Student: The target is a LysM peptidoglycan-binding domain-containing protein from Saprospiraceae: MTHTPNREVTVTIADGNPTSKNSNAFQYHQIEKGDTLYNLSKKYNTSVDSIKTINNLGDEGIKIGQTIRIQ

The starting antibody Fv is: VH: QVQLVQSGAEVKKPGSSVKVSCKASGGTLDVPAVSWVRQAPGQGLEWMGGIIPKYDLTNYAQKFQGRVTITADESSAYMELSSLRSEDTAVYYCATLPFEGGDDDPSYWGQGTLVTVSS VL: DIQMTQSPSTLSASVGDRVTITCRASQNVYSYLAWYQQKPGKAPNLLIYKASTLQTGVPSRFSGSGSGTEFTLTISSLQPDDLATYYCQQYNFGITFGQGTKVEVK

Predicted starting complex, target first:
Amino acid sequence: MTHTPNREVTVTIADGNPTSKNSNAFQYHQIEKGDTLYNLSKKYNTSVDSIKTINNLGDEGIKIGQTIRIQ
Amino acid sequence: QVQLVQSGAEVKKPGSSVKVSCKASGGTLDVPAVSWVRQAPGQGLEWMGGIIPKYDLTNYAQKFQGRVTITADESSAYMELSSLRSEDTAVYYCATLPFEGGDDDPSYWGQGTLVTVSS
Amino acid sequence: DIQMTQSPSTLSASVGDRVTITCRASQNVYSYLAWYQQKPGKAPNLLIYKASTLQTGVPSRFSGSGSGTEFTLTISSLQPDDLATYYCQQYNFGITFGQGTKVEVK
Repeated sequence: MTHTPNREVTVTIADGNPTSKNSNAFQYHQIEKGDTLYNLSKKYNTSVDSIKTINNLGDEGIKIGQTIRIQ
Repeated sequence: QVQLVQSGAEVKKPGSSVKVSCKASGGTLDVPAVSWVRQAPGQGLEWMGGIIPKYDLTNYAQKFQGRVTITADESSAYMELSSLRSEDTAVYYCATLPFEGGDDDPSYWGQGTLVTVSS
Repeated sequence: DIQMTQSPSTLSASVGDRVTITCRASQNVYSYLAWYQQKPGKAPNLLIYKASTLQTGVPSRFSGSGSGTEFTLTISSLQPDDLATYYCQQYNFGITFGQGTKVEVK
């Protein structure tokens, strides 16, 4: 499935400080100690599978300091 | 390895509340989530709810919504059940259950806490 | 809520028998299914998670299979230590346990 962003795209740095203006803004999260795909999926009201798909995560784990896209 | 140690057995009257604690033996509750599961005498396992301590996020089974409160601090999780009835007589467990994306994470159960509700 | 239904509710078997317990989910749970063993007076012990992954320390006579809505726990050769009640548990959407299957000596 191909996604085409709107003409205005806002990118939020994934540290919990969003700057989003509209529904097509991407949301990011920088991985901290204790983060799992599970607890992040609950924090952001999404699913582990969605996070994996968006970031092309296979069986690889997440690493502290890594930035992942939530939506 | 984490061991979960629960508070002792309680005898309660109908209409009262009970709060059961669940302490990580290592001093820090460093797990992705804690669940509370109960088992009435001769009955099966019943999930009541859980908490994600890092983000202070709770989720309750619909049957217990409004009567159960689950909290956590750095070392422990707590479950409070209010408006007790005789059918709440059960063994209450805290546990780390399997979760989505939790490959190879250990599963631990507390020893259980008997709560008896009687007139 | 996702309902989990186990079959049979009670099973009588002899030591050495192959035992099969089935768990059906009311909705797709993918492979997010666990199996537990519980002996009287004890907390449950995790046997299998992700439908088929054996927990460390669990004897190899236990195996799990299935995905989606139908799952099976198999004990290839029943031992005396395996006489217990077994529960399935889904963790795809919330958490729900099956009603349990009691394994008894015939």

Tutor: All structures and effects on binding here come from a model's predictions, with nothing measured in an assay.

Student: Numbering each chain sequentially, the first candidate combines heavy Gly102Asp and light Tyr32Val. The glycine has no stable contact, and the tyrosine only grazes target Asp49. What happens?

Tutor: It far outperforms the start in silico and becomes the parent. Heavy Asp102 in CDR-H3 rests against target Lys63 and Ile64, and light Val32 in CDR-L1 against target Val48. Heavy Phe99 also gains backbone hydrogen bonds with target Leu37 and Tyr38. Both loops may fit more closely, but neither mutation can be credited alone.

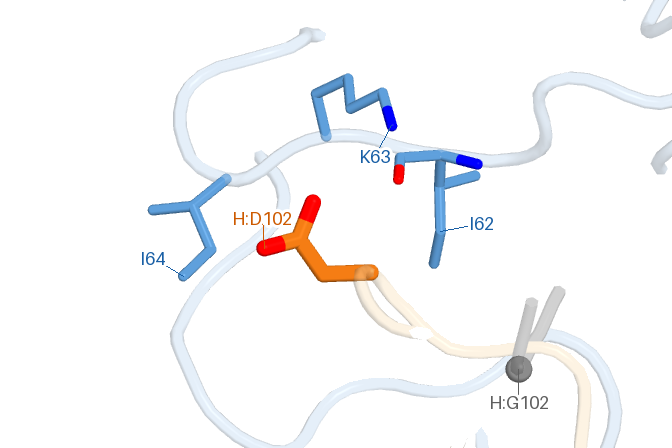
Heavy Gly102Asp, with the old residue in gray, the new in orange, and target Ile62, Lys63 and Ile64 in blue. Each close-up shows one of several predicted models, with close polar atoms joined by dashes; a bond that most other predictions lack is treated as absent in the text.

Student: What about heavy Ile52Phe with light Phe93Ser? The CDR-H2 isoleucine touches target Asn39 and Lys42, while the CDR-L3 phenylalanine brushes target Thr46 and Ser47.

Tutor: This is a much poorer predicted binder. Heavy Phe52 trades target Lys42 for Tyr38, light Ser93 has no lasting contact, and heavy Phe99 loses its bond to target Leu37. Added bulk at one site or lost packing at the other could be responsible.

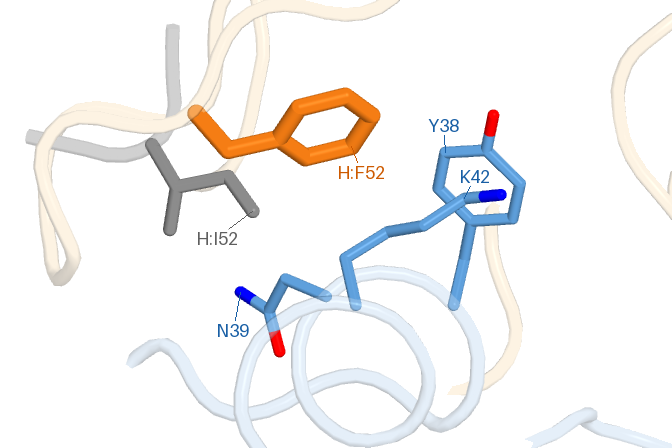
Heavy Ile52Phe beside target Tyr38, Asn39 and Lys42.

Student: Besides its backbone bonds, heavy Phe99 in CDR-H3 lies against target Thr36 and Tyr38. How does Phe99Ile fare?

Tutor: By the model, it is far less likely to bind. The pose shifts, and the isoleucine keeps only the Thr36 contact, losing both bonds. Heavy Glu100 also loses its backbone bond to target Leu37. A bulky branch beside the main chain may keep the loop from seating.

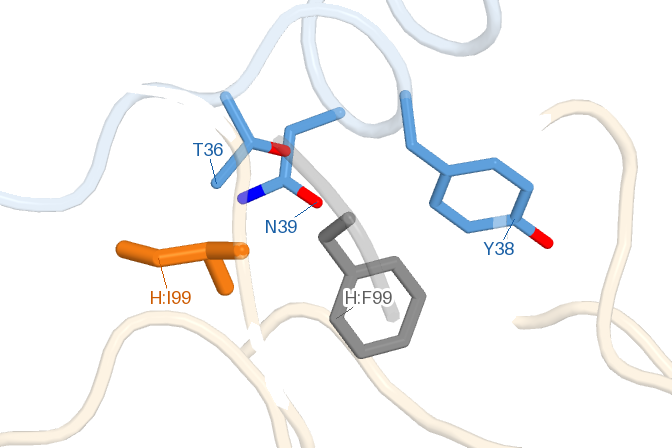
Heavy Phe99Ile with target Thr36, Tyr38 and Asn39.

Student: Heavy Leu57 in CDR-H2 leans on target Lys42 and Lys43. What does Leu57Gly do?

Tutor: It underperforms badly in silico. The model cannot place the binder with confidence, so its contacts are unknown. The leucine probably covers the lysines' hydrocarbon stems, which glycine cannot do.

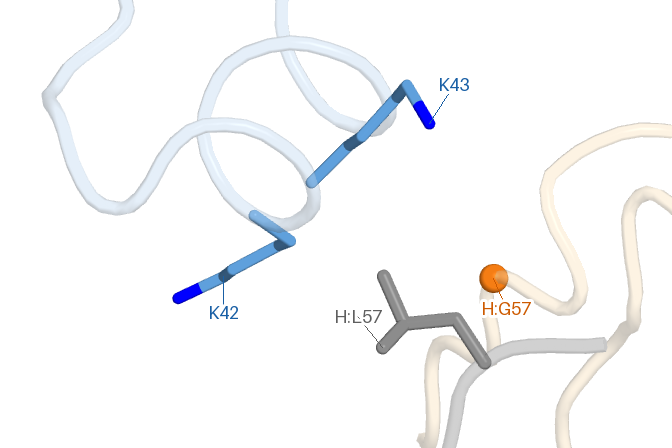
Heavy Leu57Gly near target Lys42 and Lys43.

Student: And heavy Gly101Ser, where the CDR-H3 glycine skims target Asp35, Thr36 and Ile62?

Tutor: That gives a far poorer predicted binder. The serine makes only glancing contacts, including target Glu32 and Gly34, and heavy Asp102 loses its packing against target Ile64. The loop may need glycine's small size or flexibility here.

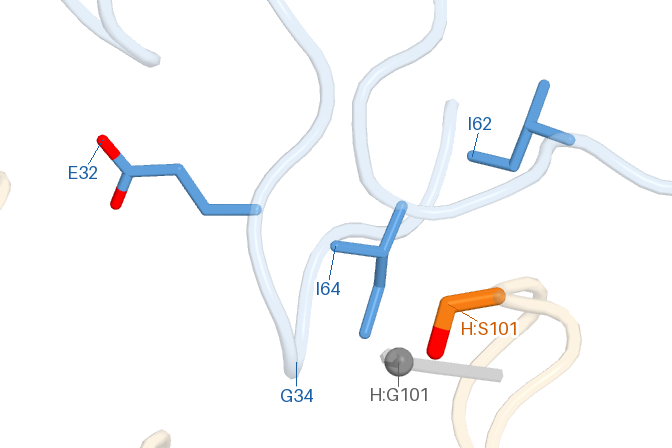
Heavy Gly101Ser among target Glu32, Gly34, Ile62 and Ile64.

Student: What about heavy Phe99Gly, removing the ring that meets target Thr36 and Tyr38?

Tutor: This candidate is more likely to bind, by the model, and is the new parent. The ring's packing disappears, but the backbone bonds to target Leu37 and Tyr38 remain. The main chain seems to be what matters, and glycine may let it settle with less strain.

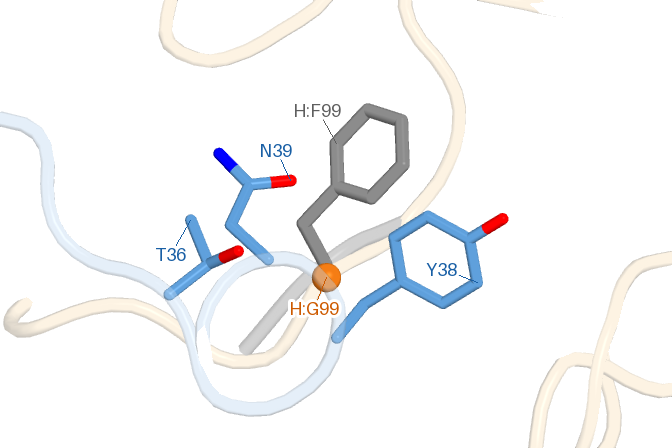
Heavy Phe99Gly beside target Thr36, Tyr38 and Asn39.

Student: Next come heavy Tyr55Met and light Tyr91His. The heavy tyrosine, in CDR-H2, hydrogen-bonds to target His29 and Asp35 and contacts Leu40 and Lys43. The light one, in CDR-L3, grazes target Tyr38 and Val48.

Tutor: The pair greatly underperforms the parent in silico, and no reliable pose emerges. Methionine lacks tyrosine's ring and hydrogen-bonding hydroxyl, a plausible cause, though the light mutation may contribute.

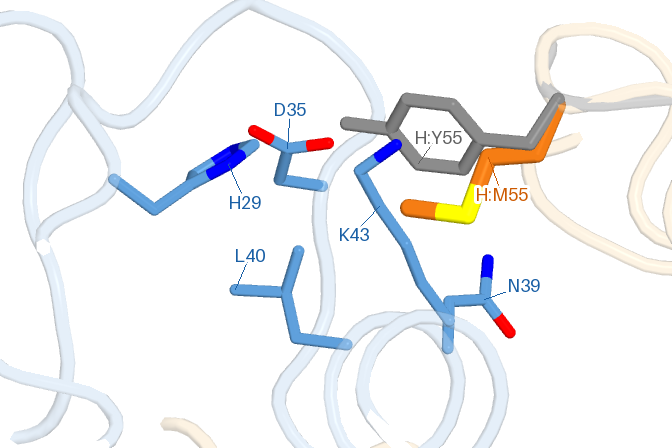
Heavy Tyr55Met overlaid on the parent's pose, with target His29, Asp35, Leu40 and Lys43.

Student: In this parent, heavy Leu57 touches target Lys43. How does Leu57Val compare?

Tutor: It is a poorer predicted binder. Valine contacts target Lys42 instead. Together with the glycine result, this suggests that leucine's reach matters.

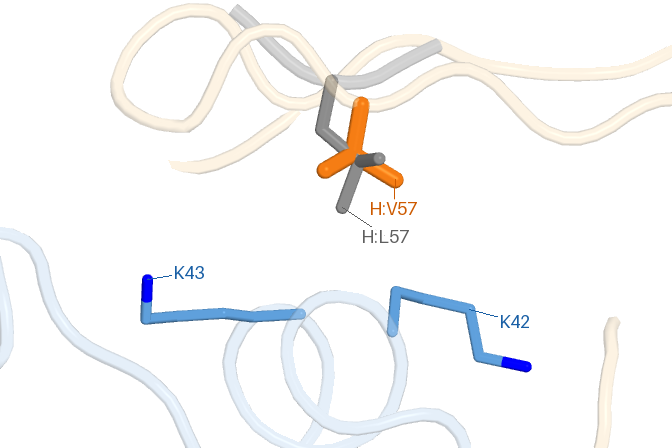
Heavy Leu57Val with target Lys42 and Lys43.

Student: Heavy Ala33 in CDR-H1 only brushes target Asn39. What follows from Ala33Asp?

Tutor: It outperforms the parent in silico and is carried forward. The aspartate makes just faint contact with target Thr36, Tyr38 and Asn39, so the contacts do not explain the gain.

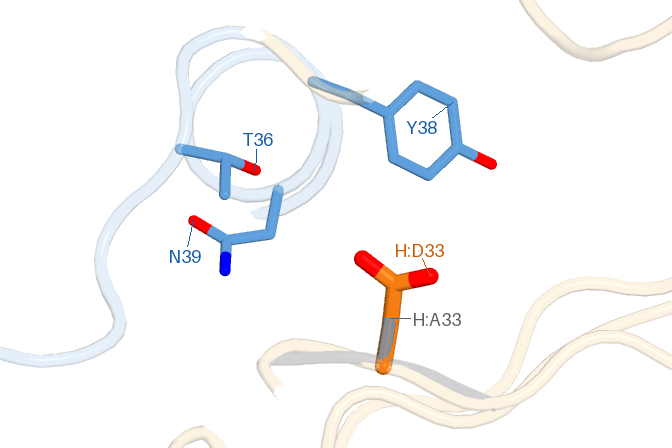
Heavy Ala33Asp near target Thr36, Tyr38 and Asn39.

Student: What of heavy Gly99Thr, given the glycine's backbone bonds to target Leu37 and Tyr38?

Tutor: The model makes it less likely to bind. Threonine keeps both bonds and adds packing against target Thr36 and Tyr38, but heavy Asp102 stops packing against target Lys63. A side chain here may disturb the rest of the loop.

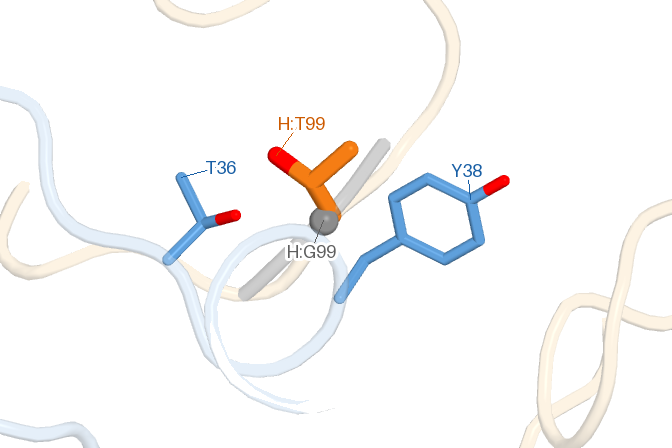
Heavy Gly99Thr beside target Thr36 and Tyr38.

Student: Heavy Asn59 in CDR-H2 sits against target Lys42. How about Asn59Tyr?

Tutor: Predicted binding is about the same, so the parent stays. The tyrosine keeps Lys42 and reaches target Tyr38, while heavy Lys54 gains a salt bridge to target Asp35. These extra contacts apparently bring little net benefit.

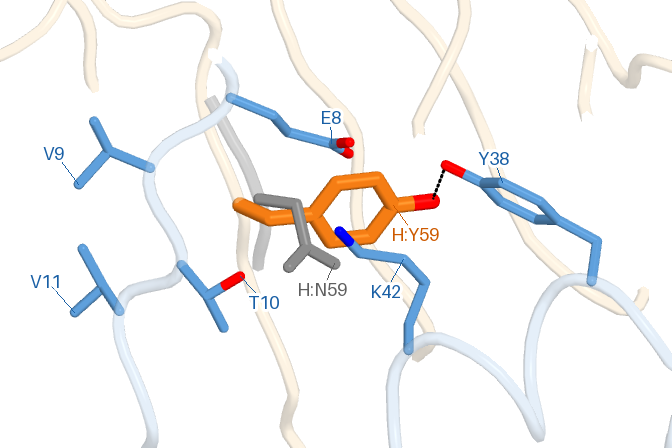
Heavy Asn59Tyr with target Tyr38, Lys42 and the stretch from Glu8 to Val11.

Student: And heavy Pro32Asn, where the CDR-H1 proline rests on target Thr36?

Tutor: It roughly ties with the parent in silico and is not kept. The asparagine finds no steady partner, while heavy Lys54 gains a salt bridge to target Asp35 and heavy Leu57 meets target Lys42. The proline's contact may be minor, or those gains may offset its loss.

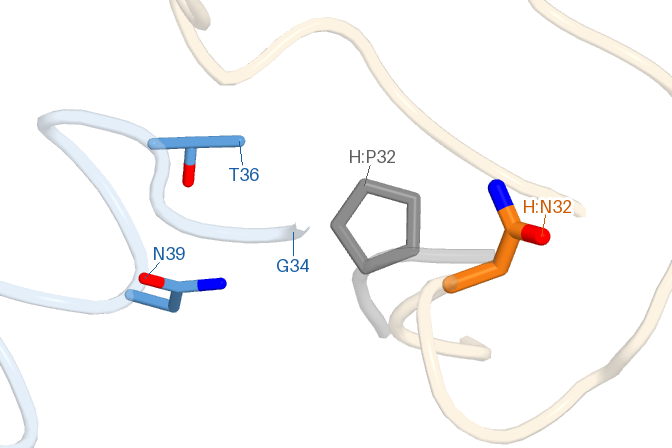
Heavy Pro32Asn near target Gly34, Thr36 and Asn39.

Student: Another candidate joins heavy Gly99Val and heavy Asp102Val. The glycine bonds to the backbone of target Leu37 and Tyr38. The aspartate lies against target Lys63 and Ile64, with a salt bridge to the former and a hydrogen bond to the latter's backbone.

Tutor: It is much less likely to bind, by the model. Heavy Val99 keeps the backbone bonds and touches target Thr36 and Tyr38. Heavy Val102 contacts target Ile62 and Ile64 and makes a backbone bond with target Asp35, but the salt bridge is gone. Nonpolar packing may be a poor substitute for it, though either mutation could hurt.

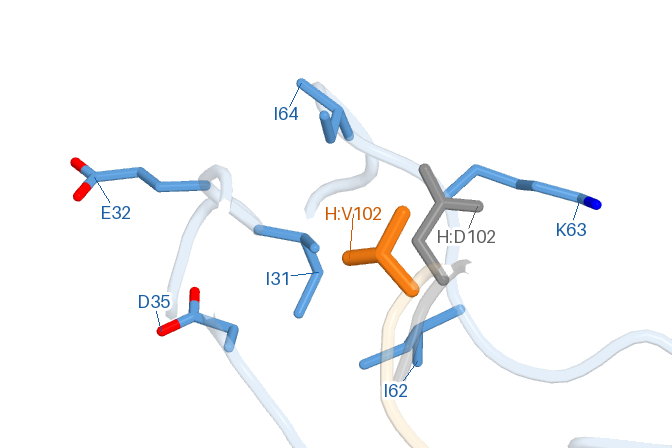
Heavy Asp102Val among target Asp35, Ile62, Lys63 and Ile64.

Student: Suppose that same backbone-bonded glycine changes through heavy Gly99Arg, alongside light Tyr91Glu, whose tyrosine skims target Tyr38 and Val48?

Tutor: The result is a poorer predicted binder. Both new residues meet target Tyr38, and the arginine also touches target Thr36, but glycine's backbone bonds vanish. Light Asn92 also loses hydrogen bonds to target Val48 and Asp49. Those losses probably outweigh the packing, with each mutation's share unclear.

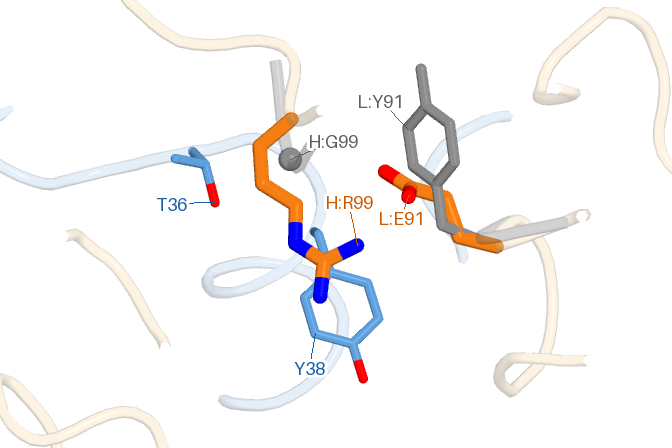
Heavy Gly99Arg and light Tyr91Glu with target Thr36 and Tyr38.

Student: How do heavy Asp102Phe and light Asn92Leu fare? The aspartate holds target Lys63 and Ile64, and the CDR-L3 asparagine hydrogen-bonds to target Val48 and Asp49.

Tutor: In silico, they underperform by a wide margin. The pose moves, heavy Phe102 has no stable contact, and light Leu92 lies against target Val48 and Lys52 without hydrogen bonds. Heavy Gly99 also loses its bond to target Leu37. Removing two polar anchors together likely unseats the binder.

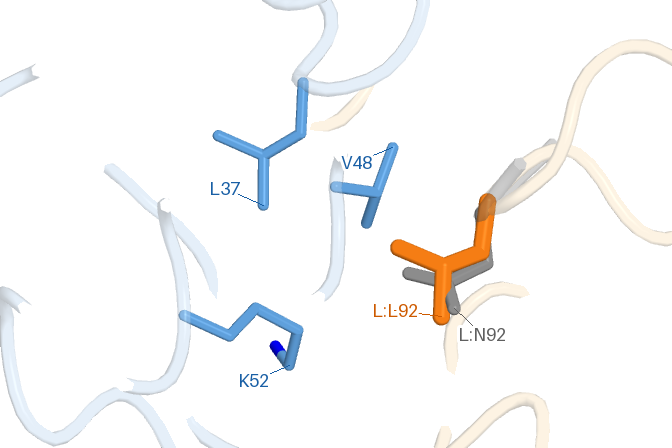
Light Asn92Leu beside target Leu37, Val48 and Lys52.

Student: What about heavy Asp102Ser with light Tyr30Arg? The aspartate again engages target Lys63 and Ile64, while the CDR-L1 tyrosine touches and hydrogen-bonds to target Asp49.

Tutor: Binding is less likely, by the model. Light Arg30 forms a salt bridge with Asp49, but light Asn92 loses a hydrogen bond to that residue, and heavy Ser102 only grazes the target. The new charge pair may not repay those losses, though the two mutations cannot be separated.

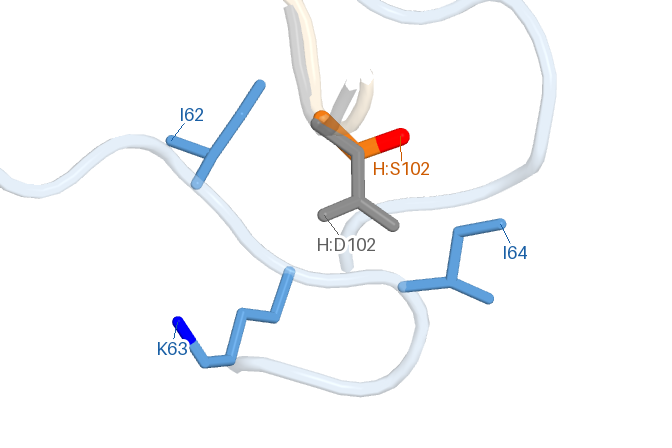
Heavy Asp102Ser near target Ile62, Lys63 and Ile64.

Student: Which design comes out best overall?

Tutor: The one carrying heavy Ala33Asp, Phe99Gly and Gly102Asp with light Tyr32Val. It is a far better predicted binder than the start, with a confidently modelled interface: VH: QVQLVQSGAEVKKPGSSVKVSCKASGGTLDVPDVSWVRQAPGQGLEWMGGIIPKYDLTNYAQKFQGRVTITADESSAYMELSSLRSEDTAVYYCATLPGEGDDDDPSYWGQGTLVTVSS VL: DIQMTQSPSTLSASVGDRVTITCRASQNVYSVLAWYQQKPGKAPNLLIYKASTLQTGVPSRFSGSGSGTEFTLTISSLQPDDLATYYCQQYNFGITFGQGTKVEVK

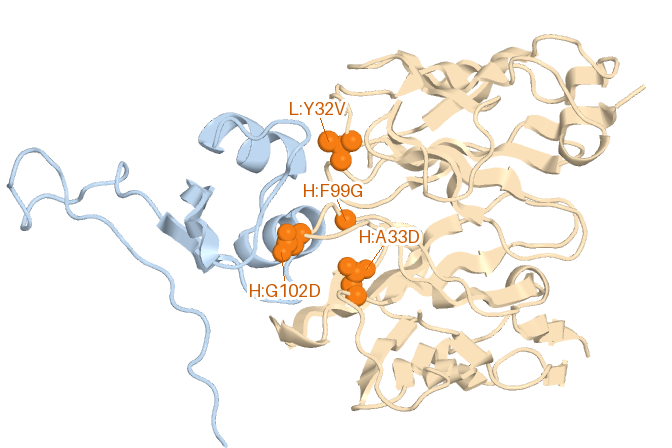
The final complex, with the target in pale blue, the binder in pale orange and the side chains that differ from the start as orange spheres.

Student: So what does this target want from a binder?

Tutor: The predictions favor a CDR-H3 whose main chain, at heavy 99 and 100, bonds to the backbone around target Leu37 and Tyr38. They prefer glycine at heavy 99 and 101, and aspartate at heavy 102 facing target Lys63. In CDR-H2, they favor leucine's reach at heavy 57, with heavy Ile52 and Tyr55 against the target helix and heavy Lys54 paired with target Glu32. On the light chain, a compact nonpolar Val32 and the hydrogen-bonding Tyr30 and Asn92 cover target Val48 and Asp49. Aspartate at heavy 33 helps for unclear reasons.

Of these preferences, only heavy 33, 57, 99 and 101 rest on single mutations, and heavy Lys54 is never varied. Heavy 32 and 59 each tolerate the one replacement tried. The predictions argue against adding side chains at heavy 99 or 101, shortening heavy 57, or trading polar anchors for nonpolar packing.